Interviewer: The target is an ESAT-6-like protein from Sphaerisporangium.

Its sequence: MSQEQTSAQLPQIVESAKKTEAAHTLIGSIHTQLHGHVAELRAGWGGQSGMAFEAVYNEWSRELSNVLGELQGLAQKLHQVEARYRNTEADQEAVVKRVGGGLLTGNINA

The starting minibinder: EEEEEERRRRRRIRREIRELRELARRLKRESDDESDPELLEILEEFLEDFEELLSFGFGNAEAYAAIIDALAALLESYEERR

The two are predicted to dock like this:
Amino acid sequence: MSQEQTSAQLPQIVESAKKTEAAHTLIGSIHTQLHGHVAELRAGWGGQSGMAFEAVYNEWSRELSNVLGELQGLAQKLHQVEARYRNTEADQEAVVKRVGGGLLTGNINA
Amino acid sequence: EEEEEERRRRRRIRREIRELRELARRLKRESDDESDPELLEILEEFLEDFEELLSFGFGNAEAYAAIIDALAALLESYEERR
């Protein structure tokens, strides 16, 4: 019962981690492509307007890098939750064995 | 209220991106094959990727708008040179 509910929740946690990692990968790939596009644009786009564009892009790019770091951190947290669910299943099985033995031999606190 | 204002800004920005993509395509087609077709293609690709990032909702709308305004000025200067 409890282990079955934990087993059902584990796929949802794994799926969330996969979606987070996929978002991180996709956004990072687009960010890399944008860096290349900016370099090419600046080669053909000079003067103060080109410099102003690059300054605004660099500021935006720094914000995006922060978002990417947050996505990576989220993915790591989701994997930690996954590990806890797997360990909880193992711990609950060990407790059930210990409680079963204790209940039969005189442990009535449960 | 703030979240609704952000959604309105994002819709406006998406519309502006699409307008600039269309302008870049038009300028590329109507160009007399100057050295600029490659730059216009790069602008079109940048705007496509930028719109994709906007759809994920990352970053604030003003940062997107500032970049879009700079690209609009570039495309308008391109149009004037013709």

Designer: Every structure and binding effect here comes from computation rather than measurement.

Interviewer: What do the swaps F46→D and L53→A do in the binder's second helix?

Designer: They are predicted to be deleterious. Neither the starting parent nor this variant has a reliable placement on the target, so contacts cannot say why.

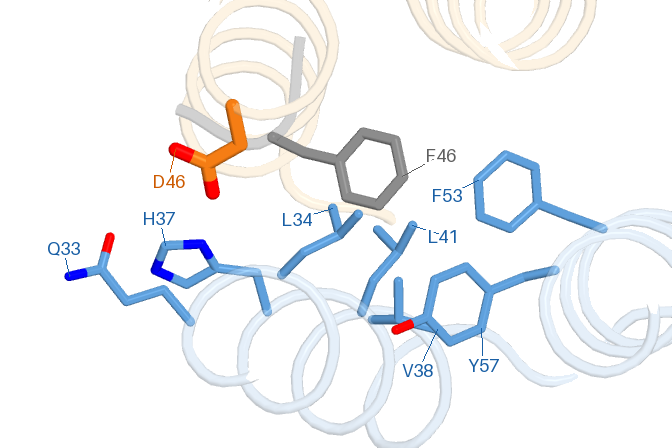
F46→D near target L34, H37 and F53, with the old side chain gray, the new one orange and target residues blue. Dashes in these pictures mark polar contacts in a single prediction; the text counts only contacts that most of the models share.

Interviewer: And E45→D with F46→N, on the same helix?

Designer: That variant ranks lower. An acid gets shorter and an aromatic ring becomes a polar amide, but the binding mode remains uncertain.

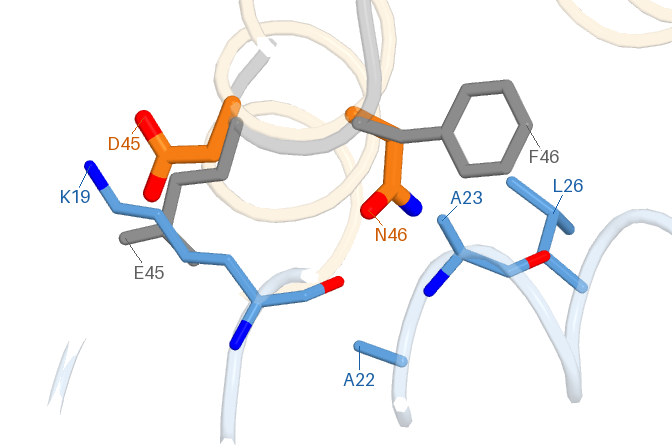
F46→N and E45→D near target K19, A22, A23 and L26, with the old binder laid onto the new pose.

Interviewer: What about L39→F in helix 2 with L71→K in helix 3?

Designer: It underperforms in silico. Putting a charge in place of a leucine might disturb hydrophobic packing, though there is no dependable pose to support that.

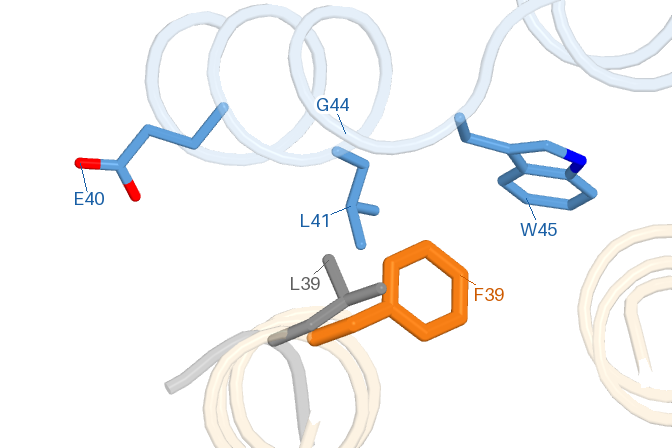
L39→F beside target E40, L41, G44 and W45.

Interviewer: Suppose F46→L comes with A63→H, in helix 3.

Designer: The pair is predicted to be neutral. Binder position 46 stays hydrophobic and 63 gains a polar ring, with their contacts unresolved.

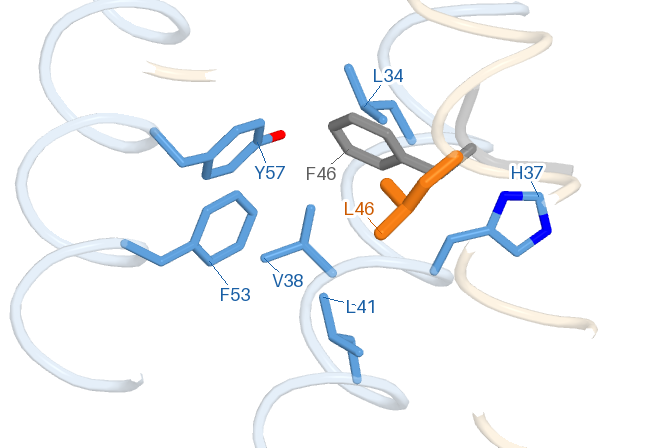
F46→L among target L34, H37, V38 and F53.

Interviewer: How about L43→M in helix 2 and A70→F in helix 3?

Designer: They rank about level with the parent. A more flexible chain and an added aromatic ring leave the binder's placement unsettled.

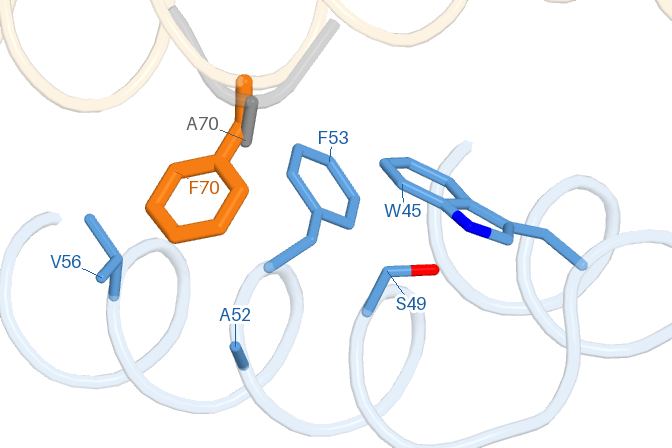
A70→F near target W45, F53 and V56.

Interviewer: And I42→V with E52→Q, both in helix 2?

Designer: The ranking hardly moves, so the parent stays. A credible pose does appear: the smaller V42 rests against target H37, E40 and L41, and the uncharged Q52 meets target I30. Those contacts bring no clear predicted gain.

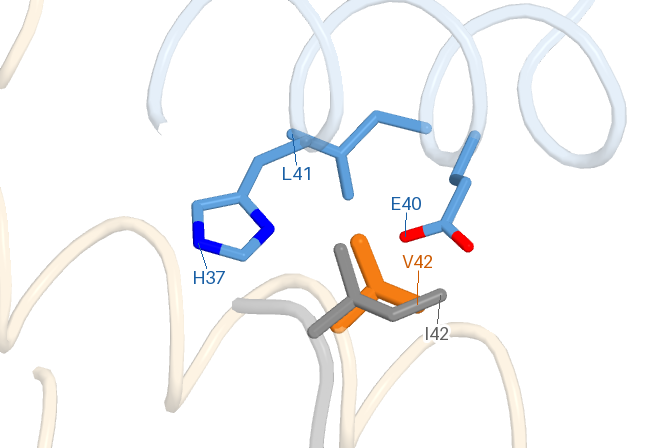
I42→V beside target H37, E40 and L41.

Interviewer: What happens with E45→I and F46→Y?

Designer: A predicted loss. The binder trades an acid for a branched hydrophobe and adds a hydroxyl to its ring, but the pose is too uncertain to explain the result.

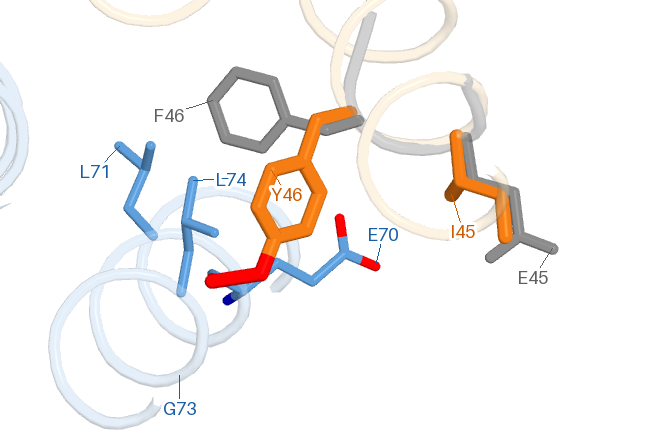
F46→Y and E45→I near target E70, L71 and L74, with the old binder laid onto the new pose.

Interviewer: And F46→Y with A63→I?

Designer: This comes out behind in the prediction, again without trustworthy contacts. Tyrosine features in both losses, which suggests its hydroxyl is unwelcome, but it never appears alone.

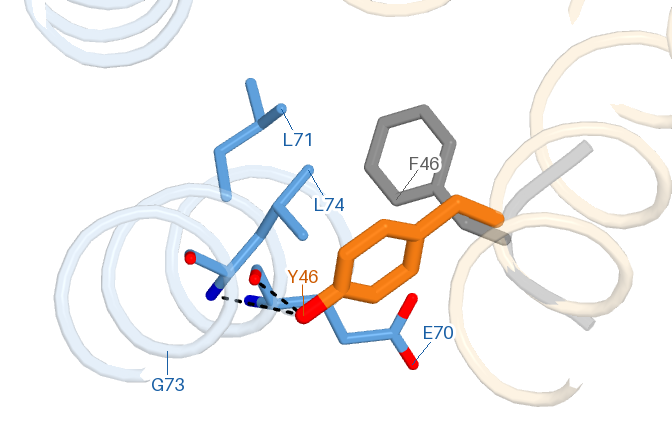
F46→Y near target E70, L71 and L74, with the old binder overlaid on the new pose.

Interviewer: What does L74→M do, in helix 3?

Designer: It ranks far higher and becomes the parent. The binder now has a defined pose, with M74 against target W45, S49 and F53. Methionine is longer than leucine and unbranched, and its polarizable sulfur suits aromatic rings, so it plausibly fits this patch better.

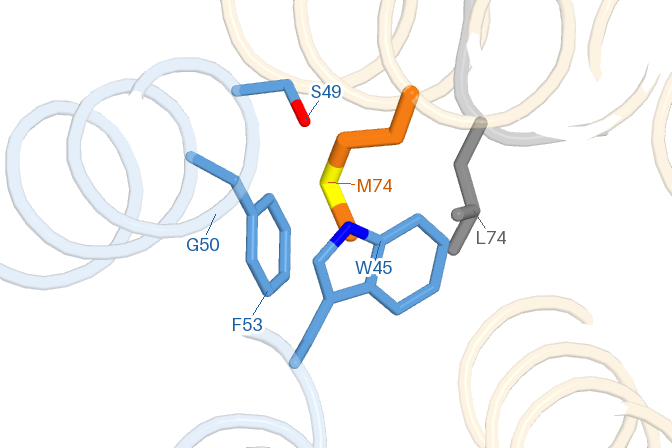
L74→M beside target W45, S49, G50 and F53.

Interviewer: Now F56→W in helix 2, with Y78→L in helix 3?

Designer: A large predicted loss. Binder W56 reaches target A23 and I27 as well as the original L26, but L78 gives up tyrosine's contact with target W45. Binder L43 also loses target W45, and binder E45 loses target H37. Poorer packing around the target's tryptophan may contribute.

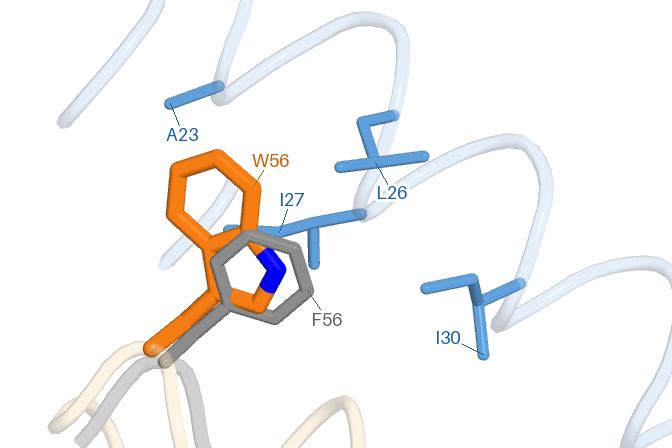
F56→W near target A23, L26, I27 and I30.

Interviewer: How do A66→E and M74→I fare in helix 3?

Designer: They underperform in silico. Binder position 66 only grazes target V56 either way, and I74 keeps methionine's partners, but binder Y78 loses target W45. Branched isoleucine may fit that patch awkwardly, though the new charge could also matter.

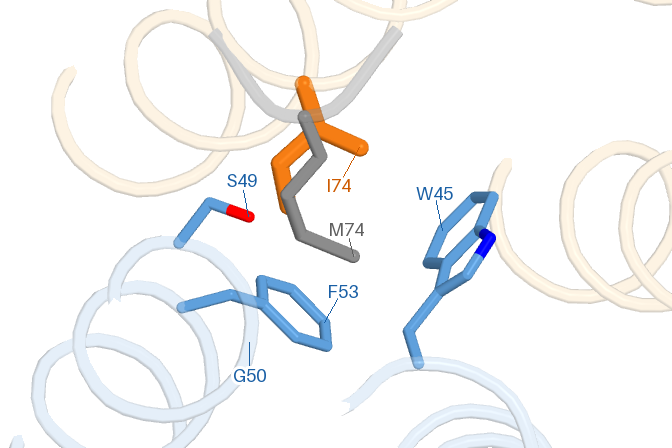
M74→I beside target W45, S49 and F53.

Interviewer: And F56→W alone?

Designer: It is predicted to be deleterious. Either ring contacts target L26, so here the added bulk finds no new partner and may be harder to accommodate.

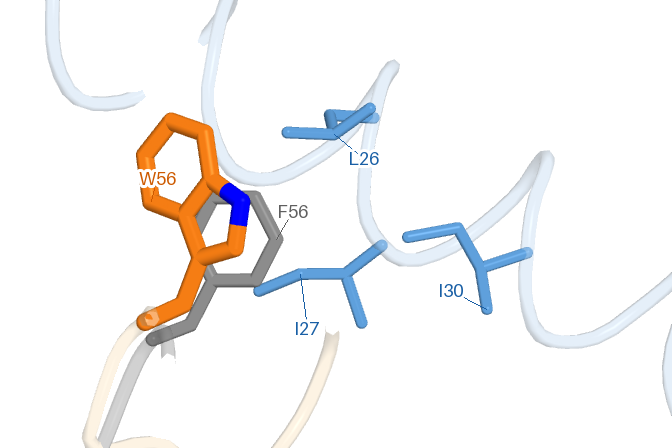
F56→W near target L26, I27 and I30.

Interviewer: What about F46→S?

Designer: It comes out about even. Phenylalanine lies against target L34, H37, V38, F53 and Y57, while serine only brushes L34, H37 and L41. Binder L43 also loses target L41. However, binder D49 gains packing with target I30 and a hydrogen bond to Q33, and binder F50 reaches target F53, which may compensate.

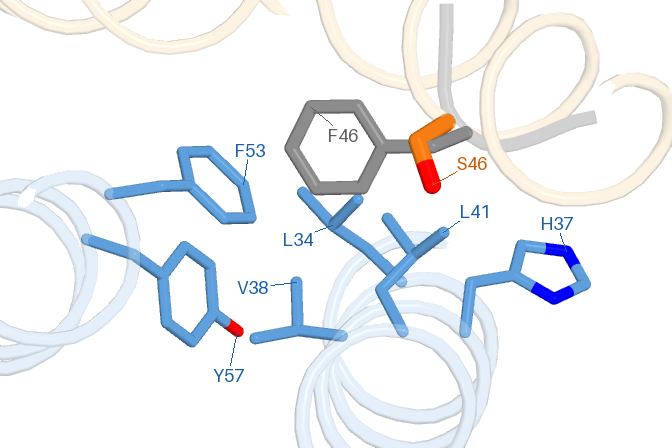
F46→S among target L34, H37, V38, F53 and Y57.

Interviewer: And L39→D together with F46→L?

Designer: That ranks lower. Binder position 39 shifts from target G44 to W45, and L46 keeps most of the ring's partners, exchanging target Y57 for L41. Binder E45 gains a hydrogen bond to target H37, and binder M74 reaches target L41. These contacts don't explain the loss, though drawing a charged aspartate away from water could be costly.

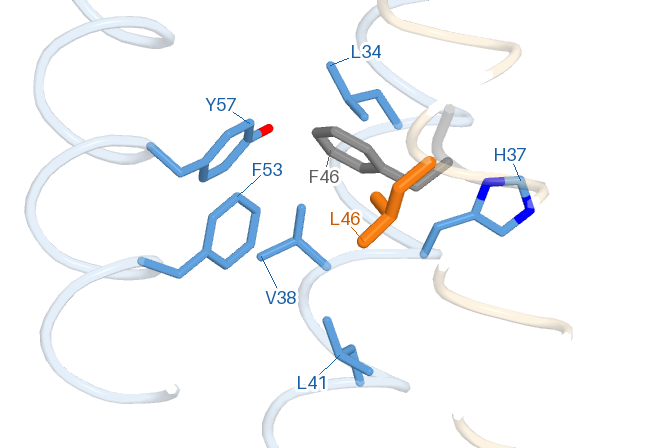
F46→L near target L34, H37, L41 and F53.

Interviewer: What comes of F56→H with M74→L?

Designer: It falls far behind in the prediction, and the binder no longer has a reliable placement. Restoring leucine undoes the earlier gain and is the likely cause, although polar histidine, replacing a ring that lies against target L26, may contribute.

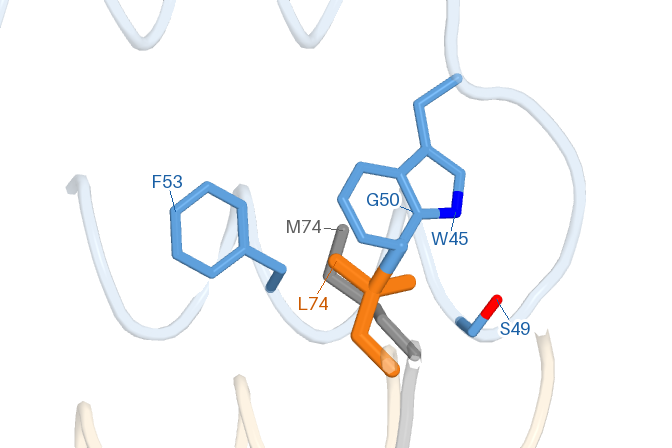
M74→L beside target W45, S49 and F53.

Interviewer: How about E45→K and F56→S?

Designer: Together they are predicted to be neutral. Binder position 45 still touches target H37 despite the charge reversal, while S56 leaves target L26 and just skims I27. Neither the acid nor the ring seems essential, unless the swaps offset each other.

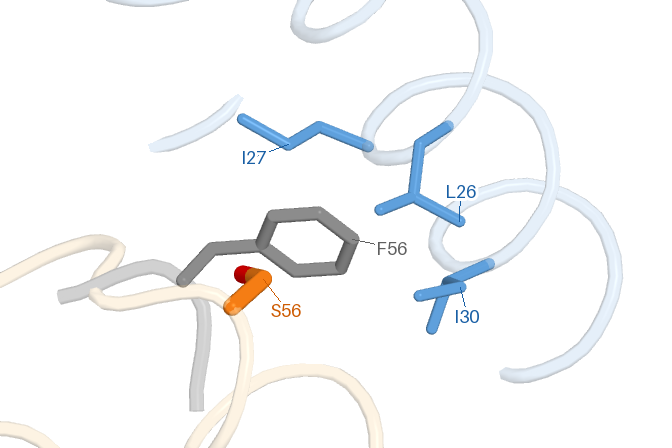
F56→S near target L26, I27 and I30.

Interviewer: And L39→N?

Designer: It ranks alongside the parent and isn't kept. Asparagine retains leucine's contact with target G44, hydrogen-bonds to that backbone and touches target W45. A neutral amide seems tolerated here, but an extra hydrogen bond need not raise predicted affinity.

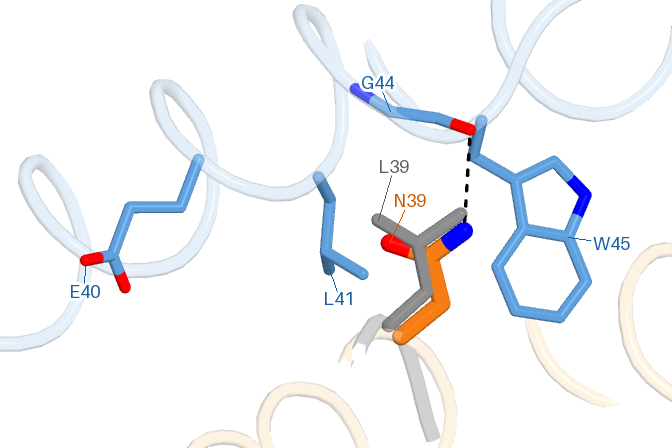
L39→N beside target G44 and W45.

Interviewer: What do A61→L and I67→V do in helix 3?

Designer: They outperform in silico, and both enter the parent. Binder position 61 has no persistent target contact before or after. The smaller V67 keeps target V56 and W60 but drops Y57, and binder L43 loses target W45. The contacts don't account for the gain; an easier fit or a change within the binder is possible.

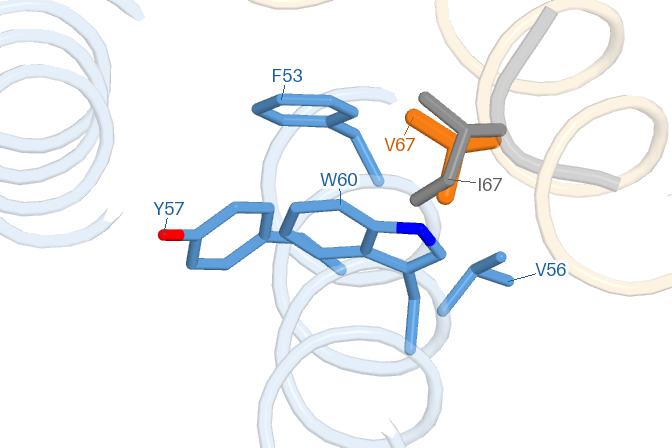
I67→V among target F53, V56, Y57 and W60.

Interviewer: And E2→S, in the binder's N-terminal loop, with P37→A in helix 2?

Designer: A predicted gain, and both carry forward. Neither position steadily engages the target in either form, though binder V67 gains target F53 and binder L39 loses target L41. Alanine generally favors helices more than proline does, so the effect may be indirect, but neither swap is isolated.

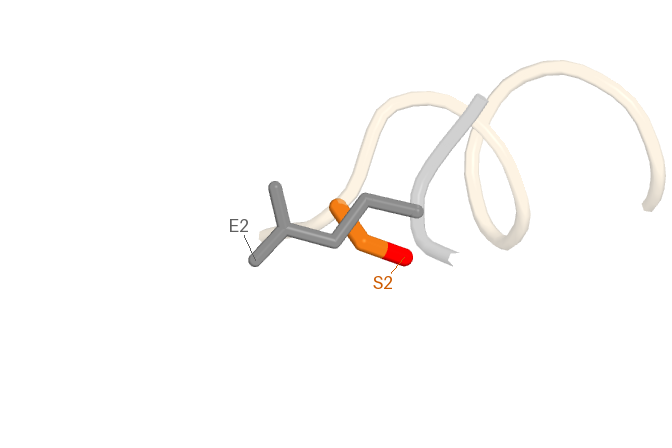
E2→S, with no target residue close enough to be drawn.

Interviewer: Which design ranks highest overall?

Designer: The one carrying E2→S, P37→A, A61→L, I67→V and L74→M. It ranks far above the start and has a confidently predicted interface.

Its sequence: ESEEEERRRRRRIRREIRELRELARRLKRESDDESDAELLEILEEFLEDFEELLSFGFGNLEAYAAVIDALAAMLESYEERR

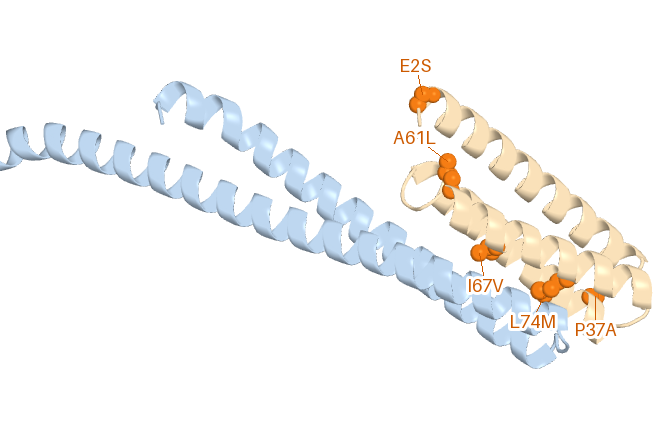
The final complex, with the target pale blue, the binder pale orange and side chains that differ from the start as orange spheres.

Interviewer: So what does this target want from a binder?

Designer: The predictions favor a largely hydrophobic face built from helices 2 and 3. The clearest preference is flexible methionine at binder position 74, against target W45, S49, G50 and F53, with the binder's aromatic Y78 also on W45. Binder V67, A70 and L71 supply aliphatic packing for target F53, while binder F50, L53, A63, Y64 and V67 surround target W60.

Along the other target helix, binder I42 and L43 meet target L41, binder D49 hydrogen-bonds to target H37, and binder L53, F56 and loop residue F58 cover target I27. Binder F46 makes broad contacts, yet serine is tolerated there, so a well-packed residue isn't necessarily indispensable.

The predictions argue against leucine at binder position 74 and tryptophan at 56. Isoleucine at 74, leucine at 78, aspartate at 39 and tyrosine at 46 are also suspect, though only from paired swaps. Positions outside the interface deserve attention too, since serine at 2 and alanine at 37 are favored together without any steady target contact.